# Shaping a helical minibinder against a small heat shock protein

The starting design is an 88-residue, three-helix minibinder that lays its second helix across its target, a small heat shock protein (a molecular chaperone) from Saccharibacillus. All structures and outcomes here are computed, so they are plausible predictions that no measurement has confirmed.

Target sequence: MFQQGPFGRHAEEIFDQMAKAFGGTFGEDFADKFRERALSFRTDIYEQDGRYYLEAELPGFDKEDIDIDYTASYLTIRAVRRDGKPQDDTRRIILSERRYGEFVRRFYLEDADREGIRALLKDGVLKLDIPKKDSPGSKRILIESEE

Starting design: SEEEERARQIEGLAALREKMKEFLSAVLEAHRRGEALPGISLPELFNAVNTYVEGVRDYLDPDLRPLVDDFDRHTQDQLDEVARALRQ

Predicted complex (target, then binder):
């Protein structure tokens, strides 16, 4: 299969090939609708010098609307876009293309150091700087005393 | 109707679960036969599969999320099996 299969070498190509291969499962137009929904925020990830770097396009989100978690080698980014409708909404909607609700991506990243993750949201881009566990001097668990 | 659409989605999810199972099984079987895998890394495979699972979760009727969570769990179990095999 992989020597002769439809799958390419990059994650996006693999995703597209899987979406095509499974496309008949939910109906004729599934592939187009699925791609739009599955890639609800575009993300680049790379590794350099013992760190992962992630950039996710999240225009219009406040940092309070974004939750980042790293558990069991998975980095999960959850962003919520609220429609902001006032209680007394008298607007006549002429066009409504923005999606609202919860947007979730989950990425497999081995050996990340959760406590060292730094995040910055600027100009609609979420940037993560993620050290791997082999970073010097980062491994102690603090033992806190109550009061 | 909404009931008819939900029923179609349940059937489709069951079919998708089988197709994903076949895909991941083929990865594992090719490895066991000693066949060269395409130049794909484990992170790339996992990211593609998990992006697909999250897309399914977003696409389907929210009332079906328990079924999607079951699909996700089964898929994660298979990914763990593949990871263990490929690291050996």

Residues belong to the binder unless identified as the target's. On one side of the interface, Leu16, Met20, Phe23 and Tyr52 meet a hydrophobic, largely helical patch that includes target Phe15, Met18, Phe22 and Phe26. On the other, helices 2 and 3 face strands bearing target Tyr74, Arg105, Arg106 and Tyr108. Glu54, Asp58 and Asp72 form salt bridges with target arginines.

## Trial 1: Tyr46, Leu50 and Lys83

Tyrosine in place of Phe46, leucine in place of Asn50 and lysine in place of Ala83 are together predicted to be strongly beneficial. On helix 2, Tyr46 keeps the old ring's packing against target Tyr74 and Tyr108. Leu50 trades a hydrogen bond to target Arg106 for packing against target Tyr74, Arg106, Phe107 and Tyr108, while Lys83 on helix 3 only grazes the target. A nonpolar residue at 50 may suit this aromatic surface, but no change is isolated. All three are carried forward.

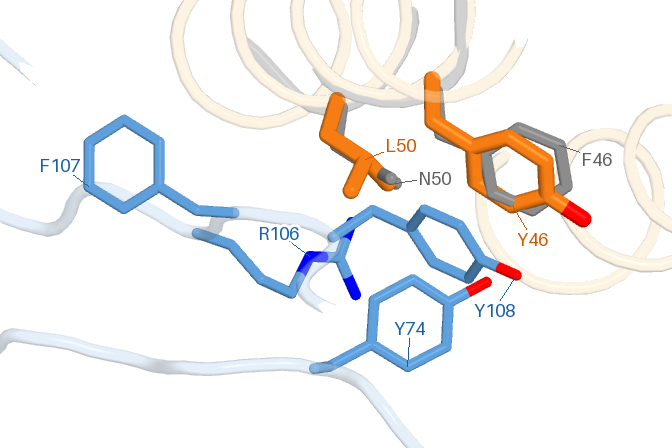
Leucine in place of Asn50 and tyrosine in place of Phe46, with old side chains gray, new ones orange, and target Tyr74, Arg106, Phe107 and Tyr108 blue. Throughout, dashed lines are the polar contacts of just the one model drawn; a bond that most other predictions lack is treated as absent in the text.

## Trial 2: Val40, Phe42 and Ser63

With valine in place of Ile40, phenylalanine in place of Leu42 and serine in place of Asp63, predicted affinity is lower than for the best design so far. Loop residue 40 still rests on target Ile14, though Phe23 no longer does. Positions 42 and 63 make no lasting contact before or after. Looser hydrophobic packing may be responsible, and the changes are dropped.

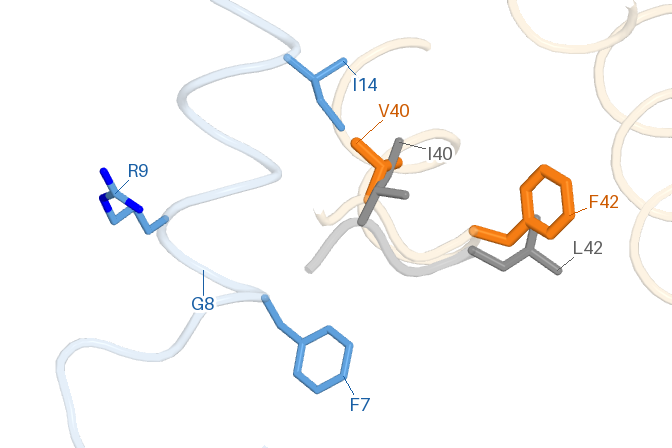
Valine in place of Ile40 and phenylalanine in place of Leu42, with target Phe7, Arg9 and Ile14.

## Trial 3: Asp47

Aspartate in place of Asn47 is computed to be unfavorable. This helix 2 residue gains a salt bridge to target Arg105 but loses its hydrogen bond to the backbone of target Tyr108. An amide can donate a hydrogen bond and a carboxylate cannot, which may matter more here than pairing charges. Asn47 stays.

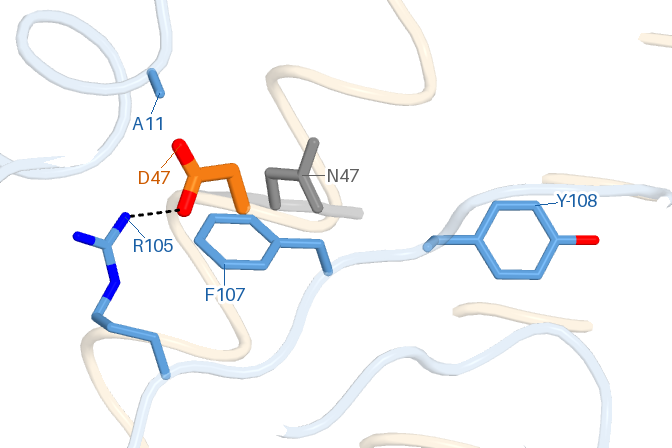
Aspartate in place of Asn47, with target Ala11, Arg105, Phe107 and Tyr108.

## Trial 4: Val40, Asn50 and Ala51

The modelled interface deteriorates with valine in place of Ile40, asparagine in place of Leu50 and alanine in place of Thr51. Val40 loses touch with target Ile14, and Asn50 exchanges most of leucine's packing for hydrogen bonds. Ala51 still meets target Phe15 but lacks a hydroxyl to bond with target Arg105. Any of these could contribute, and none is kept.

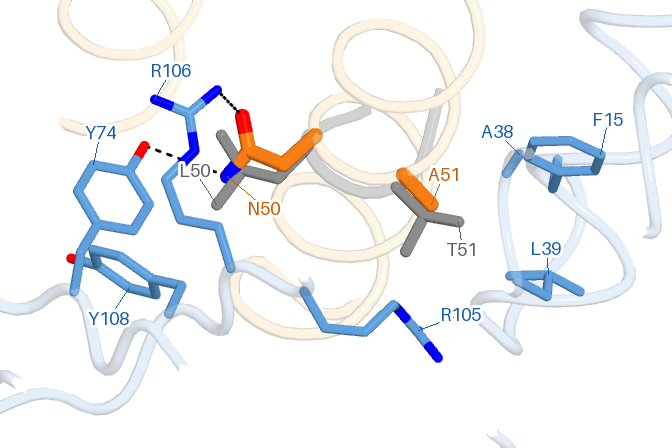
Alanine in place of Thr51 and asparagine in place of Leu50, with target Phe15, Tyr74, Arg105 and Arg106.

## Trial 5: Asp25, Pro36 and Asp39

Aspartate in place of Ser25, proline in place of Ala36 and aspartate in place of Gly39 are expected to give a weaker binder. None of the original residues holds a target contact. Asp39, in the loop, gains a hydrogen bond to target Gln3, while Thr51 and Tyr59 lose some packing. The cost may be indirect, and the set is discarded.

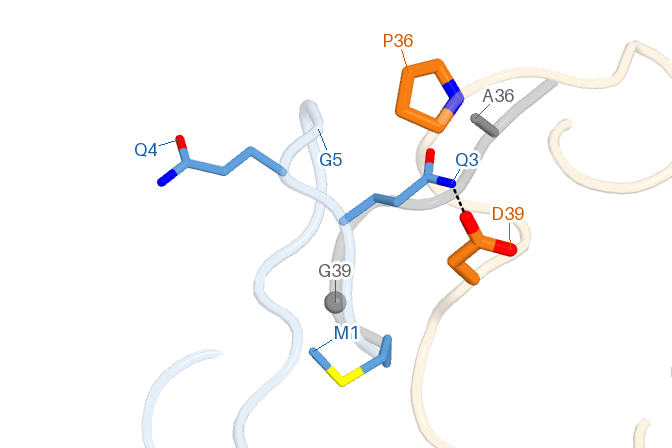
Aspartate in place of Gly39 and proline in place of Ala36 near target Met1, Gln3 and Gln4, with the old binder overlaid on the new pose.

## Trial 6: Asp39

Alone, aspartate in place of Gly39 is predicted to be strongly deleterious. The new side chain merely brushes target His10, while Asp58 loses its salt bridge to target Arg37. Glycine may allow a loop shape that suits this particular design, though the contacts do not establish that. Gly39 remains.

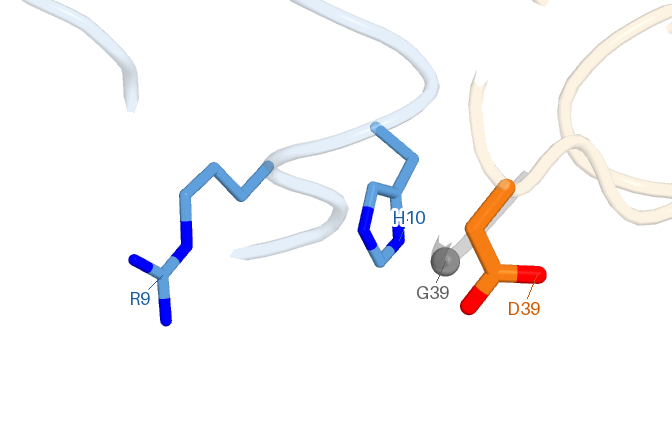
Aspartate in place of Gly39, with target Arg9 and His10.

## Trial 7: Pro36, Asp39 and Glu72

Proline in place of Ala36, aspartate in place of Gly39 and glutamate in place of Asp72 are computed to be highly unfavorable. Two changes restrict the loop's backbone, and the third lengthens a helix 3 side chain that paired with target Arg106. No reliable binding arrangement emerges, so contacts cannot explain the result. The variant is set aside.

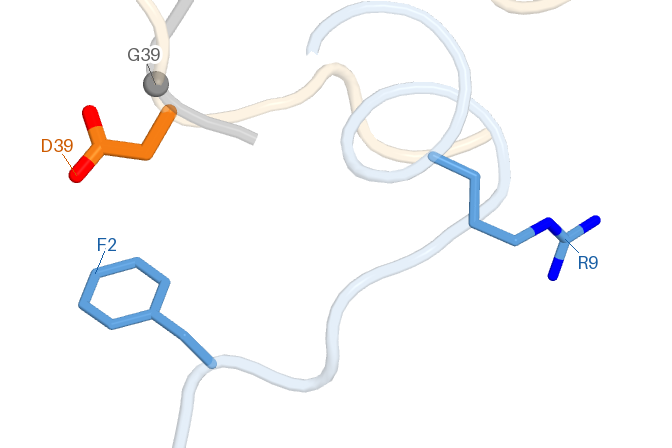
Aspartate in place of Gly39, with target Phe2 and Arg9.

## Trial 8: Met9

With methionine in place of Gln9, predicted affinity is much lower. The glutamine, on helix 1, only skims target Phe26, and methionine finds no stable partner. Further along the helix, Leu13 and Met20 lose their packing on target Phe26 and Phe22, respectively. Helix 1 may sit less well, but position 9's own contacts do not explain so large an effect. Gln9 is retained.

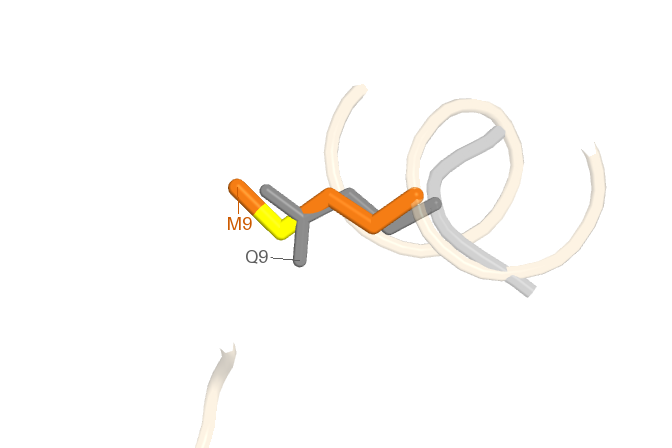
Methionine in place of Gln9, with the old binder overlaid on the new pose and no target residue near enough to draw.

## Trial 9: Ala46, Asn50 and Ser54

Alanine in place of Tyr46, asparagine in place of Leu50 and serine in place of Glu54 make the modelled interface deteriorate sharply. Ala46 reaches target Tyr108 but no longer target Tyr74, and Asn50 makes only glancing contacts. Ser54 replaces a salt bridge to target Arg106 with a hydrogen bond to the backbone of target Val104. Losing both packing and charge pairing probably loosens helix 2 from the strands. These changes are dropped.

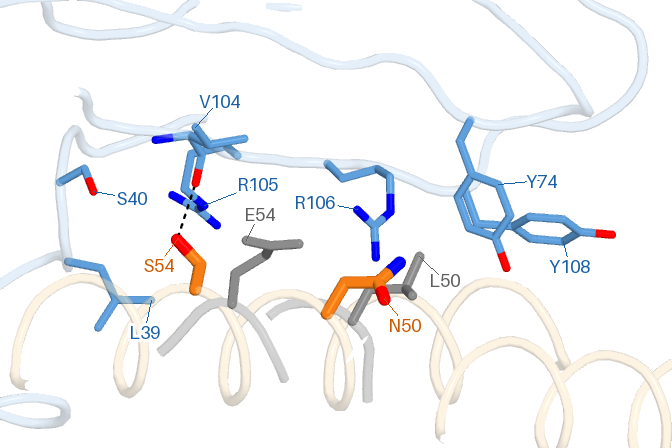
Asparagine in place of Leu50 and serine in place of Glu54, with target Tyr74, Val104, Arg106 and Tyr108.

## Trial 10: Trp13, Asn40 and Leu46

Tryptophan in place of Leu13, asparagine in place of Ile40 and leucine in place of Tyr46 are expected to yield a far weaker binder. Previously Leu13 lay against target Phe26, Ile40 against target Ile14, and Tyr46 against target Tyr74 and Tyr108. Size or polarity changes at all three sites, but the variant cannot be placed with confidence, leaving the cause unresolved. None is kept.

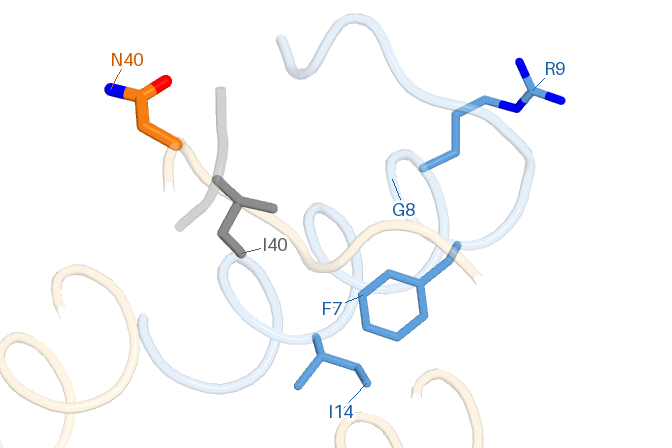
Asparagine in place of Ile40, with target Phe7, Arg9 and Ile14.

## Trial 11: Leu19, Asn27 and Glu55

Leucine in place of Lys19, asparagine in place of Val27 and glutamate in place of Gly55 are predicted to be severely deleterious. Lys19 rested on target Phe22, Val27 had no regular partner, and Gly55 lightly touched target Phe34 and Ala38. Glutamate might crowd that nonpolar spot, but with no dependable model of the complex this is conjecture. The best design so far stands.

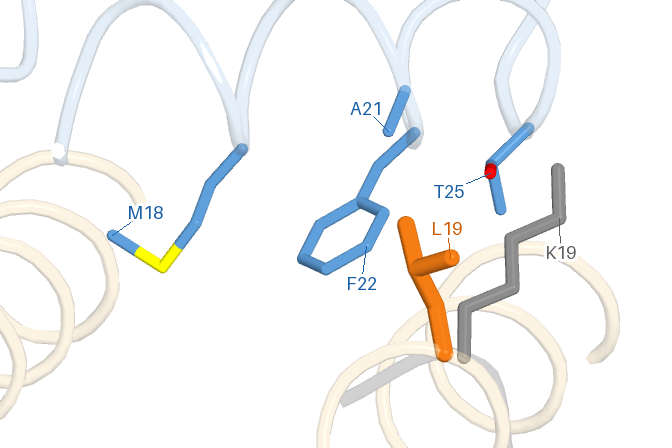
Leucine in place of Lys19 near target Met18, Phe22 and Thr25, with the variant overlaid on the earlier design's pose.

## Trial 12: Asn23

Asparagine in place of Phe23 is computed to be very unfavorable. The ring on helix 1 nestled against target Ile14, Met18 and Phe22, whereas the small amide scarcely reaches target Gln17 and Met18. The binder shifts, and Leu13, Leu16 and Lys19 also lose packing. Phe23 appears to anchor its helix on the hydrophobic patch, and it stays.

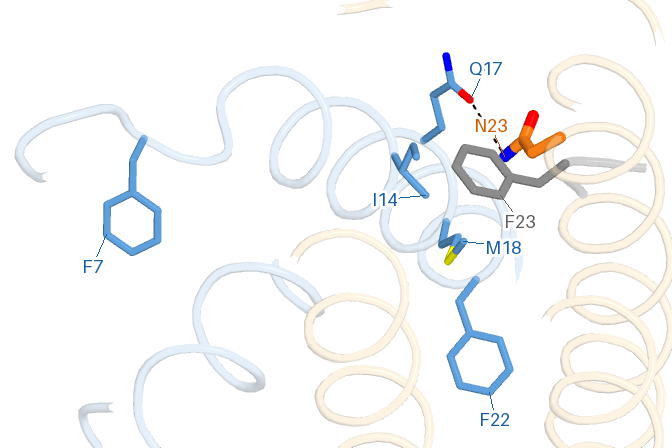
Asparagine in place of Phe23, with target Ile14, Gln17, Met18 and Phe22.

## Trial 13: Ala50

With alanine in place of Leu50, predicted affinity is higher. Leucine's broad packing shrinks to light contact with target Tyr74 and Arg106, and Tyr46 leaves target Tyr74. In return, Asn47 packs against target Tyr108, Gln76 hydrogen-bonds to target Tyr74, and Lys83 forms a salt bridge with target Glu110. A small nonpolar side chain may let its neighbors settle onto the strands. Ala50 joins the best design so far.

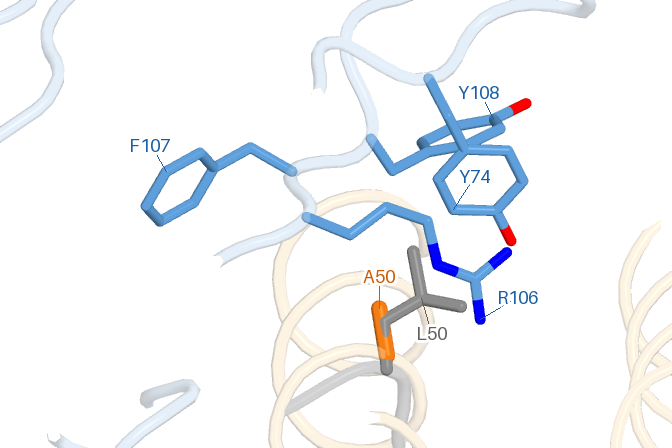
Alanine in place of Leu50, with target Tyr74, Arg106, Phe107 and Tyr108.

## Trial 14: Asp39 alongside Ala50

Aspartate in place of Gly39 is now predicted to be neutral. Glycine grazed target Arg9 and His10, and aspartate makes no persistent contact. The contrast with trial 6 suggests that a change's cost depends on the surrounding sequence, although the contacts do not show why. Gly39 is kept.

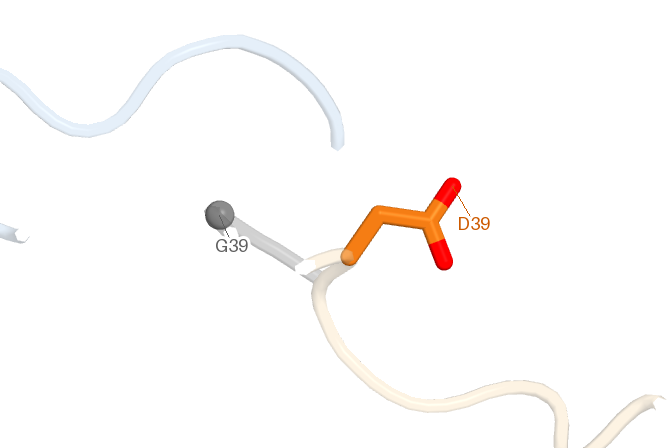
Aspartate in place of Gly39, with the old binder overlaid on the new pose and no target residue within drawing range.

## Trial 15: Phe42, Glu72 and Leu76

Phenylalanine in place of Leu42, glutamate in place of Asp72 and leucine in place of Gln76 make the modelled interface deteriorate greatly. Phe42 gains packing on target Tyr108, and Glu72 preserves the salt bridge to target Arg106. Leu76, however, loses both glutamine's hydrogen bond and its packing with target Tyr74. That loss is a plausible but unisolated cause, and all three are discarded.

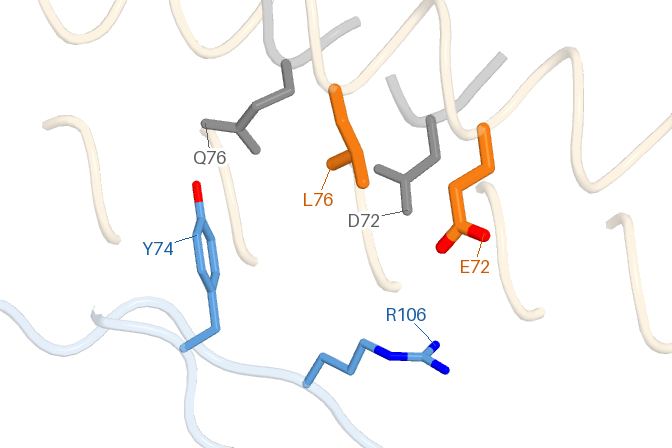
Glutamate in place of Asp72 and leucine in place of Gln76, with target Tyr74 and Arg106.

## Trial 16: Arg46, Glu72 and Glu83

Arginine in place of Tyr46, glutamate in place of Asp72 and glutamate in place of Lys83 are expected to make a weaker binder. Arg46 still lies against target Tyr108 and adds a hydrogen bond to target Tyr74, while Glu72 keeps the pairing with target Arg106. Both position 83 and Arg87 lose their salt bridges to target Glu110, suggesting that an acid is poorly placed there. The changes are not adopted.

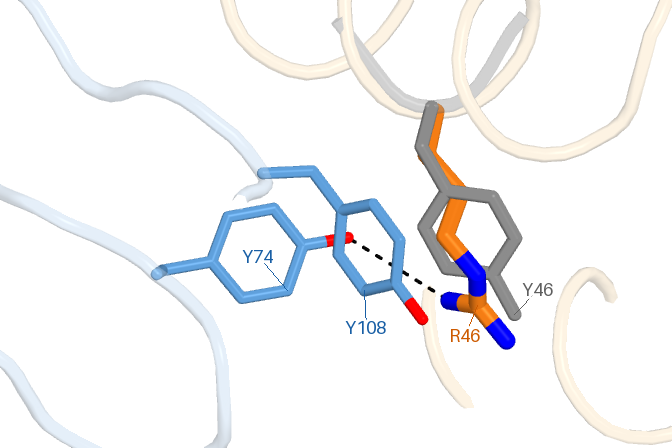
Arginine in place of Tyr46, with target Tyr74 and Tyr108.

## Trial 17: Ala46, Met50 and Gly87

With alanine in place of Tyr46, methionine in place of Ala50 and glycine in place of Arg87, predicted affinity is far lower. Ala46 still touches target Tyr108, and Met50 packs more fully on target Tyr74 and Arg106. Yet Gly87 cannot pair with target Glu110, Lys83 loses that partner too, and Gln76 loses its hydrogen bond to target Tyr74. Helix 3 seems to lose much of its hold, and the set is dropped.

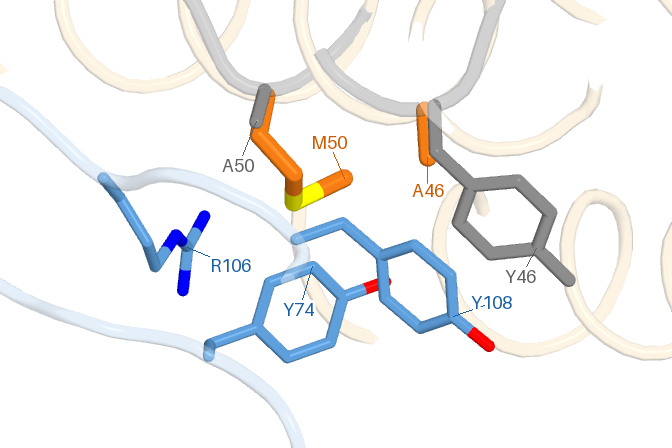
Methionine in place of Ala50 and alanine in place of Tyr46, with target Tyr74, Arg106 and Tyr108.

## What this target wants from a binder

The best design overall comes from trial 13, with tyrosine in place of Phe46, alanine in place of Asn50 and lysine in place of Ala83. Its interface is modelled with confidence, and it is expected to be a much stronger binder than the starting design.

Final design: SEEEERARQIEGLAALREKMKEFLSAVLEAHRRGEALPGISLPELYNAVATYVEGVRDYLDPDLRPLVDDFDRHTQDQLDEVKRALRQ

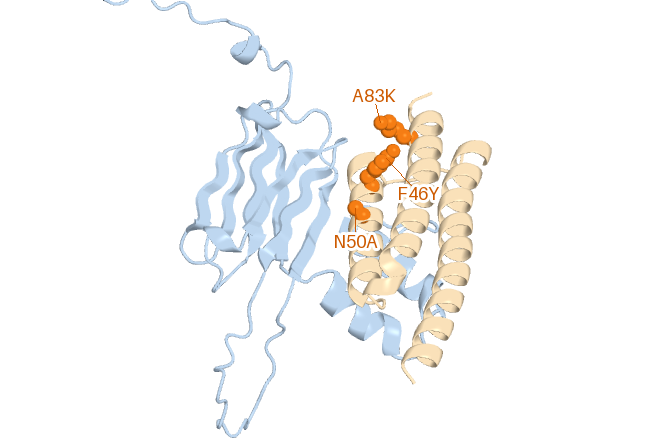
The whole final complex, with the target pale blue, the binder pale orange and side chains that differ from the start as orange spheres.

The predictions favor hydrophobic cover for the target's helical patch, with aromatic Phe23 and Tyr52 supported by Leu16 and Met20. Of these, only Phe23 is tested directly. Against the strands, they favor an amide at 47 to bond with the backbone of target Tyr108, and alanine over leucine at 50.

Combined changes suggest, less firmly, keeping an aromatic residue at 46, a hydroxyl at 51 for target Arg105, and glutamine at 76 for target Tyr74. The favored design also matches charges: Glu54 and Asp72 with target Arg106, Asp58 with target Arg37 and Arg99, and Lys83 and Arg87 with target Glu110.

The predictions argue against a small polar residue at 23, an acid at 47 and, tentatively, an acid at 83. They also counsel care at Gln9 and Gly39, where changes can be costly despite little direct contact with the target.